# Minibinder design against an Asgard pantetheine-phosphate adenylyltransferase

The binder covered an exposed β-strand edge on pantetheine-phosphate adenylyltransferase from the Asgard group. Aromatic and leucine side chains formed a hydrophobic patch beside that strand, and nearby helices and loops supplied polar and charged groups. The starting design, a 63-residue minibinder, paired its second strand with this edge and laid its helix alongside.

Target sequence: MPWLEEVLLGGTFDHLHDGHRALLESAISFGKFVRVGVTTDAFARRMRKTDKYISLLQPLEERKASVRKFLESRGCTNYEILVINDRYGPALNSESTEGIVVTEETYPTAVEINKLRAIKGLDQLLILVIPFVYDEQGLIISSRRIRKQLYSQLKKDGKNDANKSLLTFNAF

Starting binder: MFYELNFGDDGPYSIRIDLDPEEDPNLSKEEREKLEKRREKYQKKVVELYYKLEEEARKKREQ

A model of the two together, with the target as the first chain:
């Protein structure tokens, strides 16, 4: 099945969900080699300044581990996980990358990347756009919603168990 | 121009493949020819994938 030498994707991969799995699965299906950019905690927080539940962002090493575990569970051994501190990662400069996997939300970024690559004389990437994944309520699945649900559960547990106050001390 | 491929139960979804990103009207003749060759290369591969996926779906229905 894979017919591109290298496929790239990037994201925060916080609280890994079926939307992330669809992105990763698409990369496995198309790329002989898969490069996954995982955002730093600093960049992820900077992009989510108004996110009420950002204290529940998983640490970088947990997010990387979740990606690795999924790729290996799918039999993918030809991959690299790299840490990125911007929305482009290696996409602007990589000569080995042939494709990039995005959603409709991030498609404009892939177009921007290709414009910048053309200015540098690099080949444009093949853009692979996957559809959004929806939850049981018909809403686009998202890590923010997962964090909101987790926050509500932790707050409820704290009210029902006076000896547990982990919510306020483990927010970091 | 794009192609939409359906992976059925074994794949993650349908995937839209964008073979023809926005064209820069100021491209040189050489640059345009390079992009056309690139498009032809990937179009052939996408068509091959399309028929492979159709055959796999047919085999599943026949069991």
């Amino acid at each position: 099945m894979p017919w591109l030498e290298e496929v790239l994707l990037g994201g925060t991969f916080d609280h890994l969900h079926d939307g992330h799995r669809a992105l990763l699965e698409s990369a496995i299906s198309f790329g002989k080699f898969v490069r996954v950019g995982v955002t730093t905690d600093a960049f992820a927080r900077r992009m989510r300044k108004t996110d009420k539940y950002i204290s529940l962002l998983q640490p970088l090493e947990e997010r990387k581990a979740s990606v690795r575990k999924f790729l290996e569970s799918r039999g993918c051994t030809n991959y690299e996980i790299l840490v990125i501190n911007d929305r482009y990662g290696p996409a602007l400069n990589s000569e080995s990358t042939e494709g990039i996997v995005v959603t409709e939300e991030t498609y404009p970024t892939a177009v921007e990347i290709n414009k910048l690559r053309a200015i540098k004389g690099l080949d444009q990437l093949l853009i692979l756009v996957i559809p959004f994944v929806y939850d049981e309520q018909g809403l686009i699945i998202s890590s923010r919603r997962i964090r909101k649900q987790l926050y509500s559960q932790l707050k409820k547990d704290g009210k029902n168990d006076a000896n547990k106050s982990l919510l306020t001390f483990n927010a970091f | 121009m794009f192609y939409e491929l359906n992976f059925g139960d074994d794949g993650p979804y349908s995937i839209r493949i964008d073979l023809d990103p926005e064209e820069d009207p100021n491209l040189s003749k050489e640059e345009r020819e390079k992009l056309e060759k690139r498009r032809e290369k990937y179009q052939k591969k996408v068509v091959e994938l399309y028929y492979k996926l159709e055959e796999e779906a047919r085999k599943k229905r026949e069991q």

Every structure and every effect on binding described here was computed rather than measured. Each step applied several swaps to the parent, the best design up to that point.

## Step 1: Asp18→Glu + Glu22→Tyr

Asp18→Glu + Glu22→Tyr gave a better predicted binder, which became the parent. On the binder's strand, Glu18 kept the hydrogen bond to target Tyr107 and the backbone pairing with target Ile127, and its longer side chain also lay against Tyr107. In the following loop, Glu22 had only grazed target Lys115, whereas Tyr22 rested on target Lys115 and Ala118 and made a backbone hydrogen bond with target Gln124. Either swap could have helped by burying more surface.

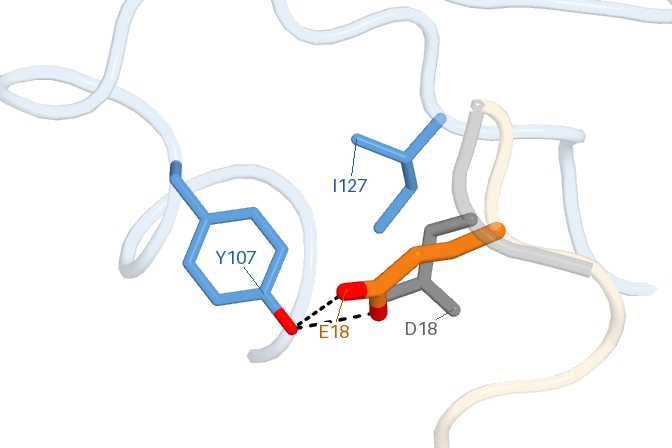
Asp18→Glu beside target Tyr107 and Ile127, with the old side chain gray, the new one orange and target residues blue. The close-ups each come from a single predicted structure, whose polar contacts are dashed; a bond that most other predictions lack is treated as absent in the text.

## Step 2: Ser14→Leu + Ile15→Trp

With Ser14→Leu + Ile15→Trp, predicted binding was about unchanged, and the parent stayed. Leu14, replacing a serine that scarcely met the target, took over Ile15's contacts with target Phe30 and Leu128. Trp15 lay against target Ile130 and Pro131 and paired its backbone with Val129. This suggested that the strand had slipped, keeping an aliphatic residue on the hydrophobic patch.

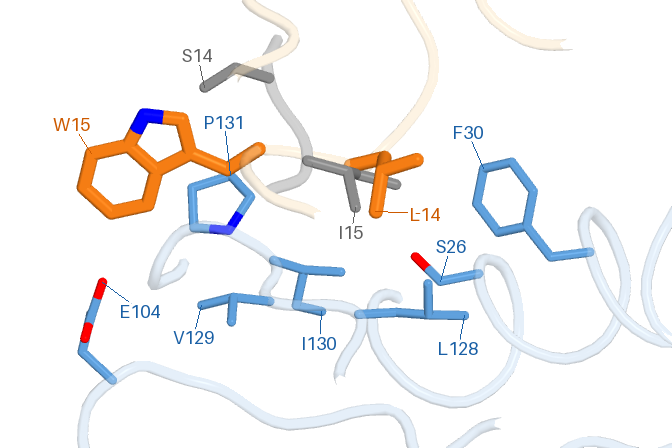
Ser14→Leu + Ile15→Trp near target Phe30 and Leu128 through Pro131.

## Step 3: Ser14→Met + Ile17→Thr + Tyr42→Asn + Lys45→Tyr

These four swaps made a far poorer predicted binder and were dropped. The variant could not be placed reliably on the target. In the parent, Ile17 had touched target Trp3 and Leu128, Tyr42 had engaged target Glu98 and Leu126, and Lys45 had hydrogen-bonded to the backbone of target Trp3. Smaller polar residues at 17 and 42 plausibly undermined this core, though no swap was isolated.

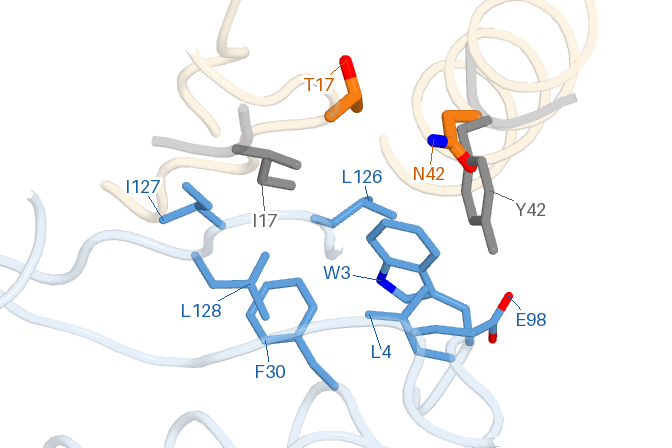
Ile17→Thr + Tyr42→Asn laid onto the parent's pose, near target Trp3, Glu98, Leu126 and Leu128.

## Step 4: Arg16→Ser + Arg38→Asp + Lys45→Arg

A poorer predicted binder came from this trio, and it was not kept. Ser16 preserved the backbone pairing with target Val129 but lost arginine's salt bridge to target Glu104. Asp38 gave up the contact with target Asp123 and the hydrogen bond to the backbone of target Gln124. The binder shifted, with residue 45 leaving target Trp3 for Gln124 and Leu126. Removing positive charges near two target carboxylates probably contributed.

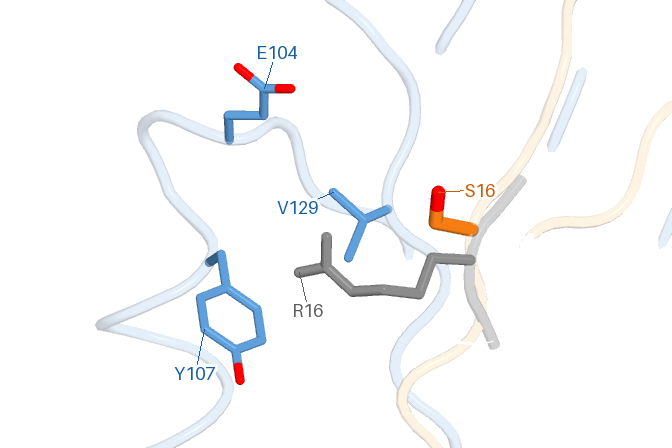
Arg16→Ser beside target Glu104, Tyr107 and Val129.

## Step 5: Ile15→Phe + Tyr42→Leu

The Ile15→Phe + Tyr42→Leu variant was a poorer predicted binder and was set aside. Ile15 had reached target Phe30, Leu128 and Ile130, but the bulkier Phe15 met only Phe30. Leu42 still touched target Leu126, yet had no hydroxyl to offer target Glu98. Binder Phe7 also came away from target Phe30.

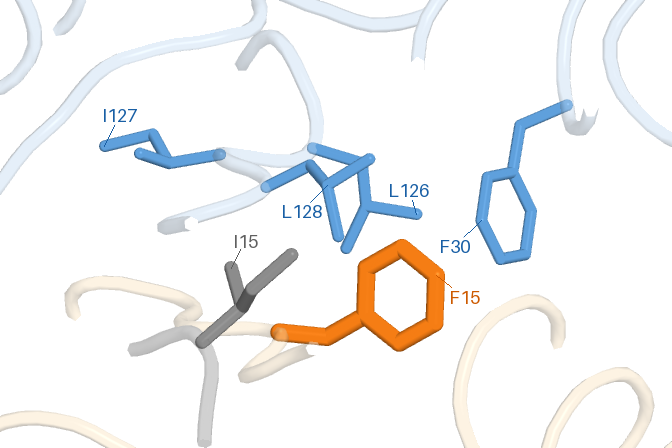
Ile15→Phe near target Phe30 and Leu128, with the old binder laid onto the new pose.

## Step 6: Tyr22→Lys + Tyr42→Asn

Tyr22→Lys + Tyr42→Asn produced a much poorer predicted binder, so the parent remained. No dependable pose emerged. The swaps removed one ring from target Lys115 and Ala118 and another from target Glu98 and Leu126, possibly loosening two separate anchors at once.

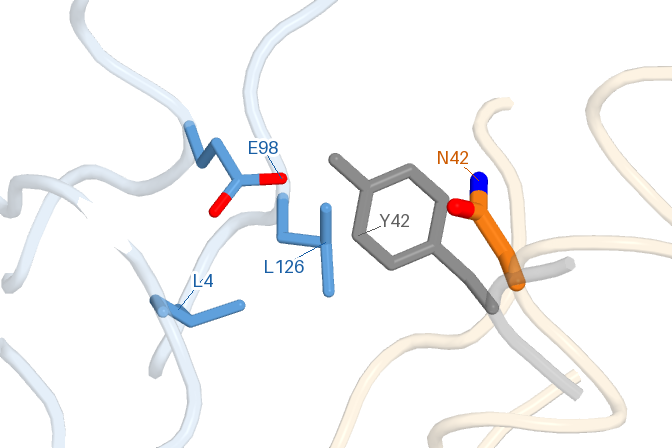
Tyr42→Asn laid onto the parent's pose, beside target Leu4, Glu98 and Leu126.

## Step 7: Lys34→Arg + Val46→Ile

The helix swaps Lys34→Arg + Val46→Ile yielded a better predicted binder and were carried forward. Both old side chains had only just reached the target. Arg34 now formed a salt bridge with target Asp123, and Ile46 settled against target Trp3. Binder Tyr42 also gained contact with target Leu4. Similar chemistry with a little more reach seemed to suit these sites.

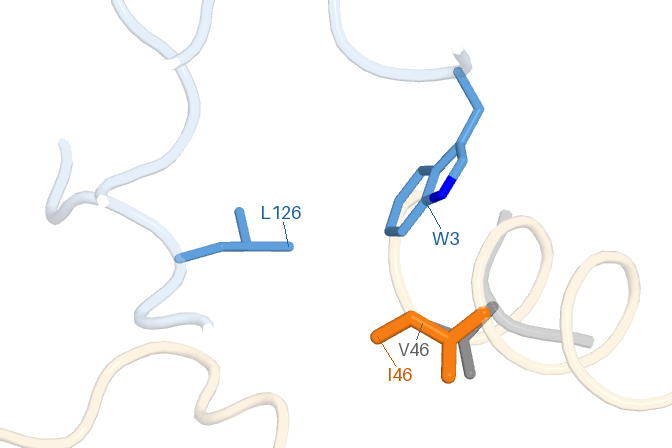
Val46→Ile beside target Trp3 and Leu126.

## Step 8: Phe7→Tyr + Tyr13→Glu + Ile15→Val + Leu35→Arg

Together, these four swaps made a better predicted binder and a new parent. Phe7 had lacked a stable contact, whereas Tyr7 hydrogen-bonded to target Trp3 and leaned on target Phe30. Val15 touched target Phe30 and Leu128, where the parent's Ile15 had met only Phe30. Glu13 lost tyrosine's contact with target Pro131, and Arg35 merely brushed target Gln124. Binder Pro12 also came to rest on target Ser26, Phe30 and Ile130, so the gain may have reflected a resettling of this whole region.

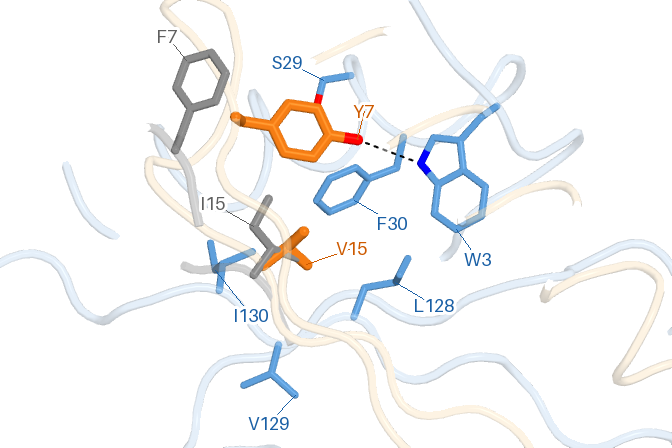
Phe7→Tyr + Ile15→Val near target Trp3, Phe30 and Leu128.

## Step 9: Lys29→Pro + Lys52→Glu

Lys29→Pro + Lys52→Glu left a comparable predicted binder and was not adopted. Binder position 29 had no lasting target contact in either form. Glu52 lost lysine's contact with target Met1, which apparently mattered little.

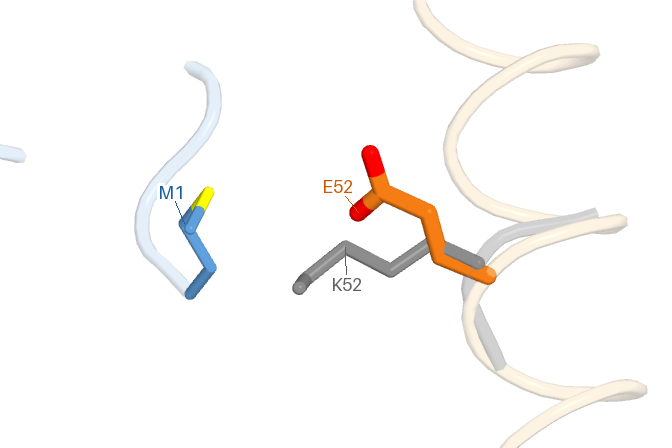
Lys52→Glu beside target Met1.

## Step 10: Asp9→Glu + Pro12→Lys + Glu31→Gln

The design with these three swaps was a better predicted binder and replaced the parent. None of the new side chains held a stable target contact, and Pro12's packing disappeared. Elsewhere, Tyr7 gained a hydrogen bond to target Ser26, Asp20 met target Gln124, and Tyr22 reached target Asn114. The swapped residues' own contacts did not explain the gain, which may have been indirect.

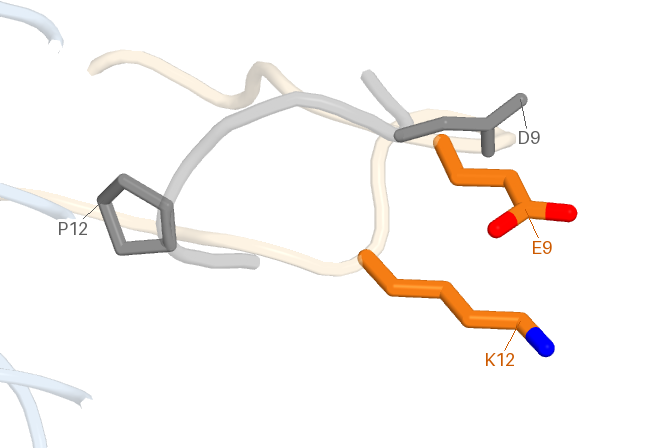
Asp9→Glu + Pro12→Lys, with the old binder laid onto the new pose and no target residue near enough to draw.

## Step 11: Tyr7→Phe + Glu18→Ser + Tyr22→Pro + Arg34→Glu

This combination was a far poorer predicted binder and was discarded. Phe7 lacked the hydroxyl that had bonded to target Ser26. Ser18 kept its backbone pairing but lost target Tyr107, and Pro22 lost target Ala118 and the bond to Gln124. Glu34 replaced the salt bridge to target Asp123 with a nearby like charge, which was probably repulsive.

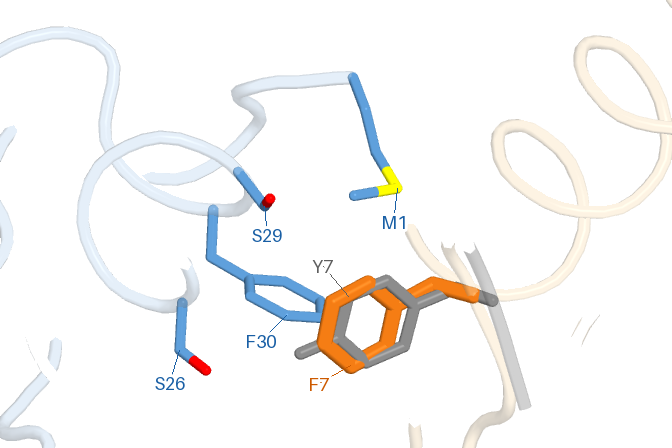
Tyr7→Phe near target Ser26, Ser29 and Phe30.

## Step 12: Val15→Phe + Tyr22→Glu

The parent stayed after Val15→Phe + Tyr22→Glu gave a much poorer predicted binder. Phe15 traded target Leu128 for Ile130, while binder Tyr7 lost target Ser26 and Phe30, perhaps crowded out by the new ring. Glu22 only skimmed the surface around target Lys115, suggesting that an opposite charge was no substitute for tyrosine's packing.

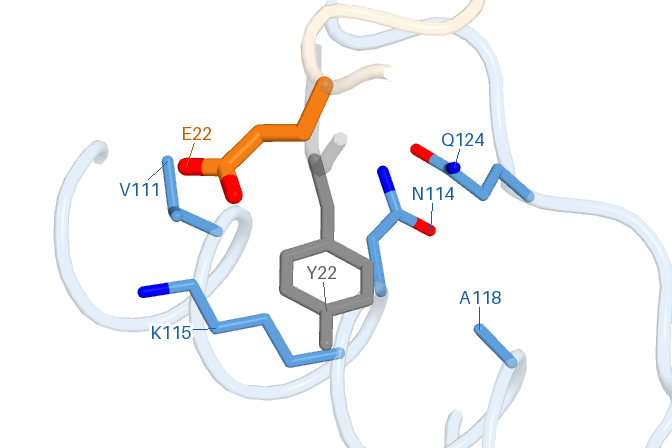
Tyr22→Glu near target Asn114, Lys115, Ala118 and Gln124.

## Step 13: Val15→Phe + Glu18→Asp

Val15→Phe + Glu18→Asp resulted in a far poorer predicted binder and was not retained. Asp18 made the same kinds of contact as Glu18 with target Tyr107 and Ile127. Phe15 again lost target Leu128, and binder Tyr7 again left target Ser26 and Phe30. The contacts pointed toward position 15, without excluding a cost from the shorter acid.

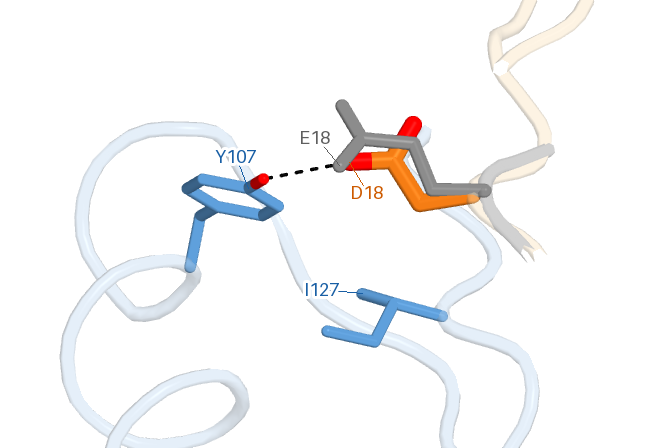
Glu18→Asp beside target Tyr107 and Ile127.

## Step 14: Ile17→Thr + Arg38→Lys + Ile46→Tyr

A much poorer predicted binder followed from these swaps, and the parent stood. The variant's placement was too uncertain to read contacts from. Both isoleucines had lain against target Trp3, where threonine may have been too polar or tyrosine too large. Lysine may also have been unable to copy Arg38's simultaneous hold on target Asp123 and the Gln124 backbone.

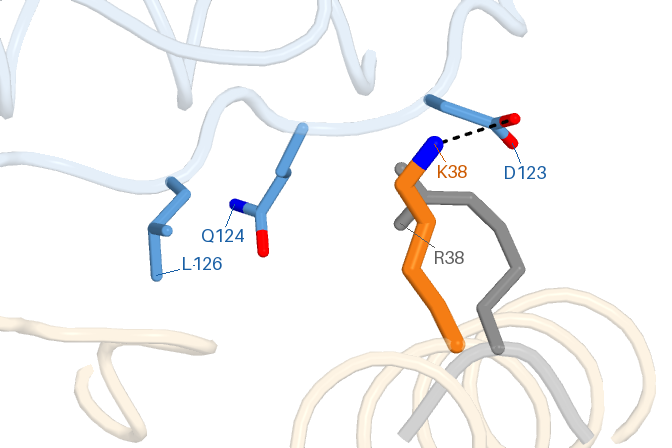
Arg38→Lys near target Asp123, Gln124 and Leu126.

## Step 15: Arg16→Pro + Asp20→Ser

With Arg16→Pro + Asp20→Ser, the design became a far poorer predicted binder and was dropped. It had no trustworthy pose. Arg16 had formed a salt bridge with target Glu104 and paired with the backbone of target Val129, while Asp20 had touched target Gln124. Proline, lacking both charge and a backbone NH, likely disrupted the strand pairing as well as the bridge.

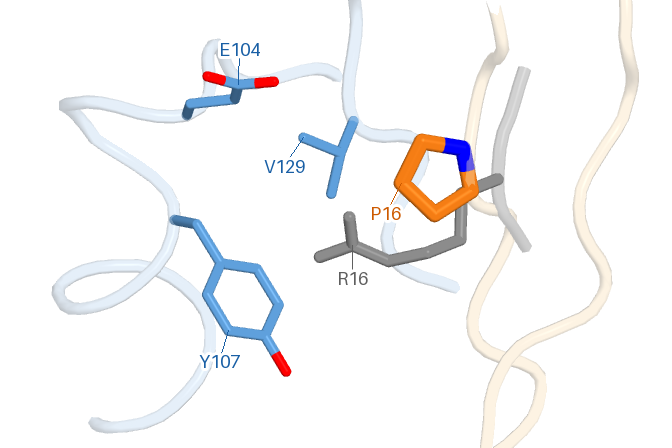
Arg16→Pro beside target Glu104, Tyr107 and Val129.

## Step 16: Arg16→Leu + Arg38→Tyr

Arg16→Leu + Arg38→Tyr made a much poorer predicted binder and went no further. Hydrogen bonds to the backbones of target Val129 and Gln124 survived, but the salt bridges to target Glu104 and Asp123 did not. Binder Ile17 also lost target Leu128, and Tyr7 its bond to target Ser26. Neutral bulk appeared unable to replace the paired charges.

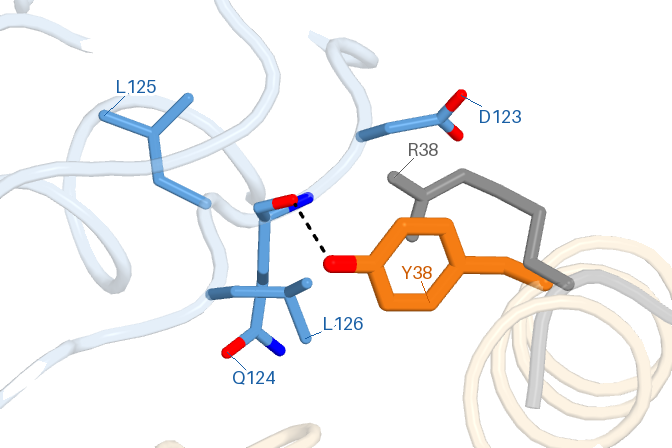
Arg38→Tyr beside target Asp123 through Leu126.

## Step 17: Arg16→Phe + Ile17→Trp

The aromatic pair Arg16→Phe + Ile17→Trp gave a far poorer predicted binder, leaving the parent in place. Phe16 reached target Pro131 but forfeited the bridge to target Glu104. Trp17 added target Leu4, Phe30 and Leu126 to isoleucine's contacts, while binder Tyr7 lost its bond to target Ser26. The broader packing either failed to offset these losses or itself strained the fit.

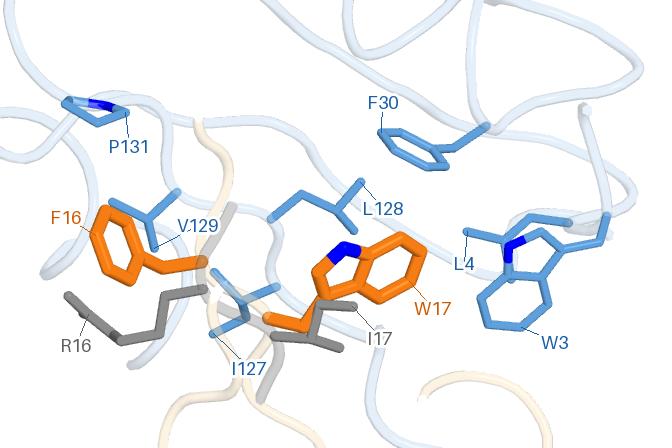
Arg16→Phe + Ile17→Trp near target Trp3, Leu4, Phe30, Leu128 and Pro131.

## Step 18: Glu18→Tyr + Tyr42→Ala

Glu18→Tyr + Tyr42→Ala was a much poorer predicted binder and was not kept. Tyr18 lay against target Tyr107 and Val129 but lacked glutamate's hydrogen bond to Tyr107. Ala42 lost target Leu4 and Glu98 and hardly reached Leu126, probably leaving a gap where the ring had been.

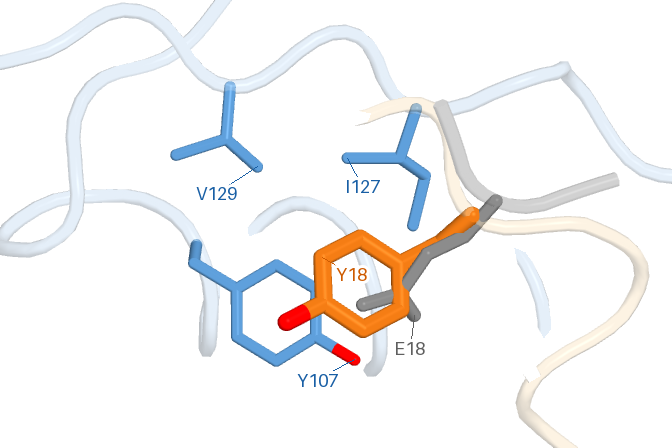
Glu18→Tyr beside target Tyr107, Ile127 and Val129.

## Step 19: Val15→Tyr + Glu18→Phe

Val15→Tyr + Glu18→Phe led to a poorer predicted binder and was set aside. Tyr15 exchanged target Leu128 for Ile130, and binder Tyr7 lost target Ser26 and Phe30, as it had beside Phe15. Phe18 touched target Tyr107 and Val129, but its side chain could not supply the hydrogen bond.

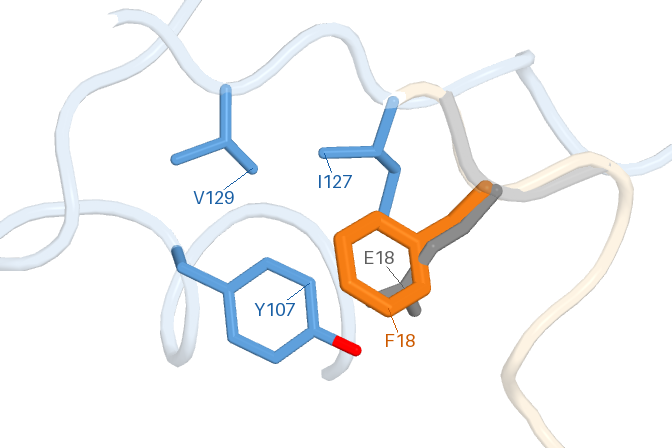
Glu18→Phe beside target Tyr107, Ile127 and Val129.

## The resulting design

The best design arose in step 10 and carried the swaps from steps 1, 7, 8 and 10. It was a far better predicted binder than the start, with a confidently modelled interface.

Final binder: MFYELNYGEDGKESVRIELDPYEDPNLSKEQRERREKRREKYQKKIVELYYKLEEEARKKREQ

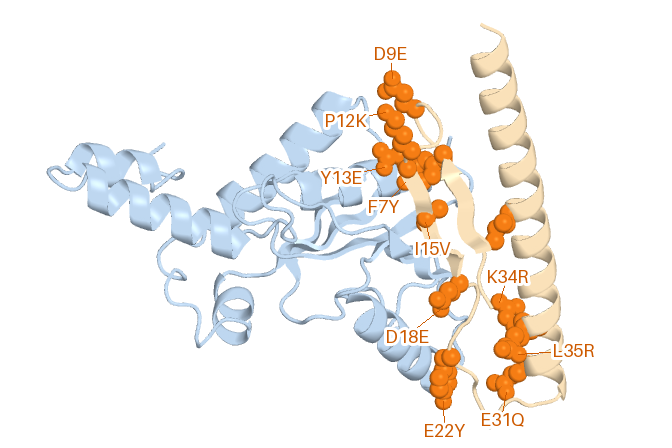
The whole final complex, with the target pale blue, the binder pale orange and side chains that differ from the start as orange spheres.

## What this target wants from a binder

Because swaps always came in groups, single-position preferences remained inferences. The predictions favored a binder strand paired with target Ile127 and Val129. On one face, compact aliphatic Val15 and Ile17 covered target Trp3, Phe30 and Leu128. On the other, Arg16 bridged to target Glu104 and Glu18 hydrogen-bonded to target Tyr107.

Around that strand, they favored tyrosines that combined packing with hydrogen bonding: Tyr7 at target Ser26 and Phe30, Tyr22 around target Lys115, Ala118 and Gln124, and Tyr42 at target Glu98 and Leu126. The preferred helix offered Arg34 and Arg38 to target Asp123, Lys41 to target Glu98, and Lys45, Ile46 and Leu49 to target Trp3.

The predictions disfavored designs with uncharged residues at binder position 16, acids facing target Asp123, threonine at 17, or replacements for Tyr22 or Tyr42. Aromatic residues at 15 were tolerated only when a neighboring leucine took over the hydrophobic patch, and rings at 17 or 18 appeared only in poorer predicted binders, even when they touched more of the target.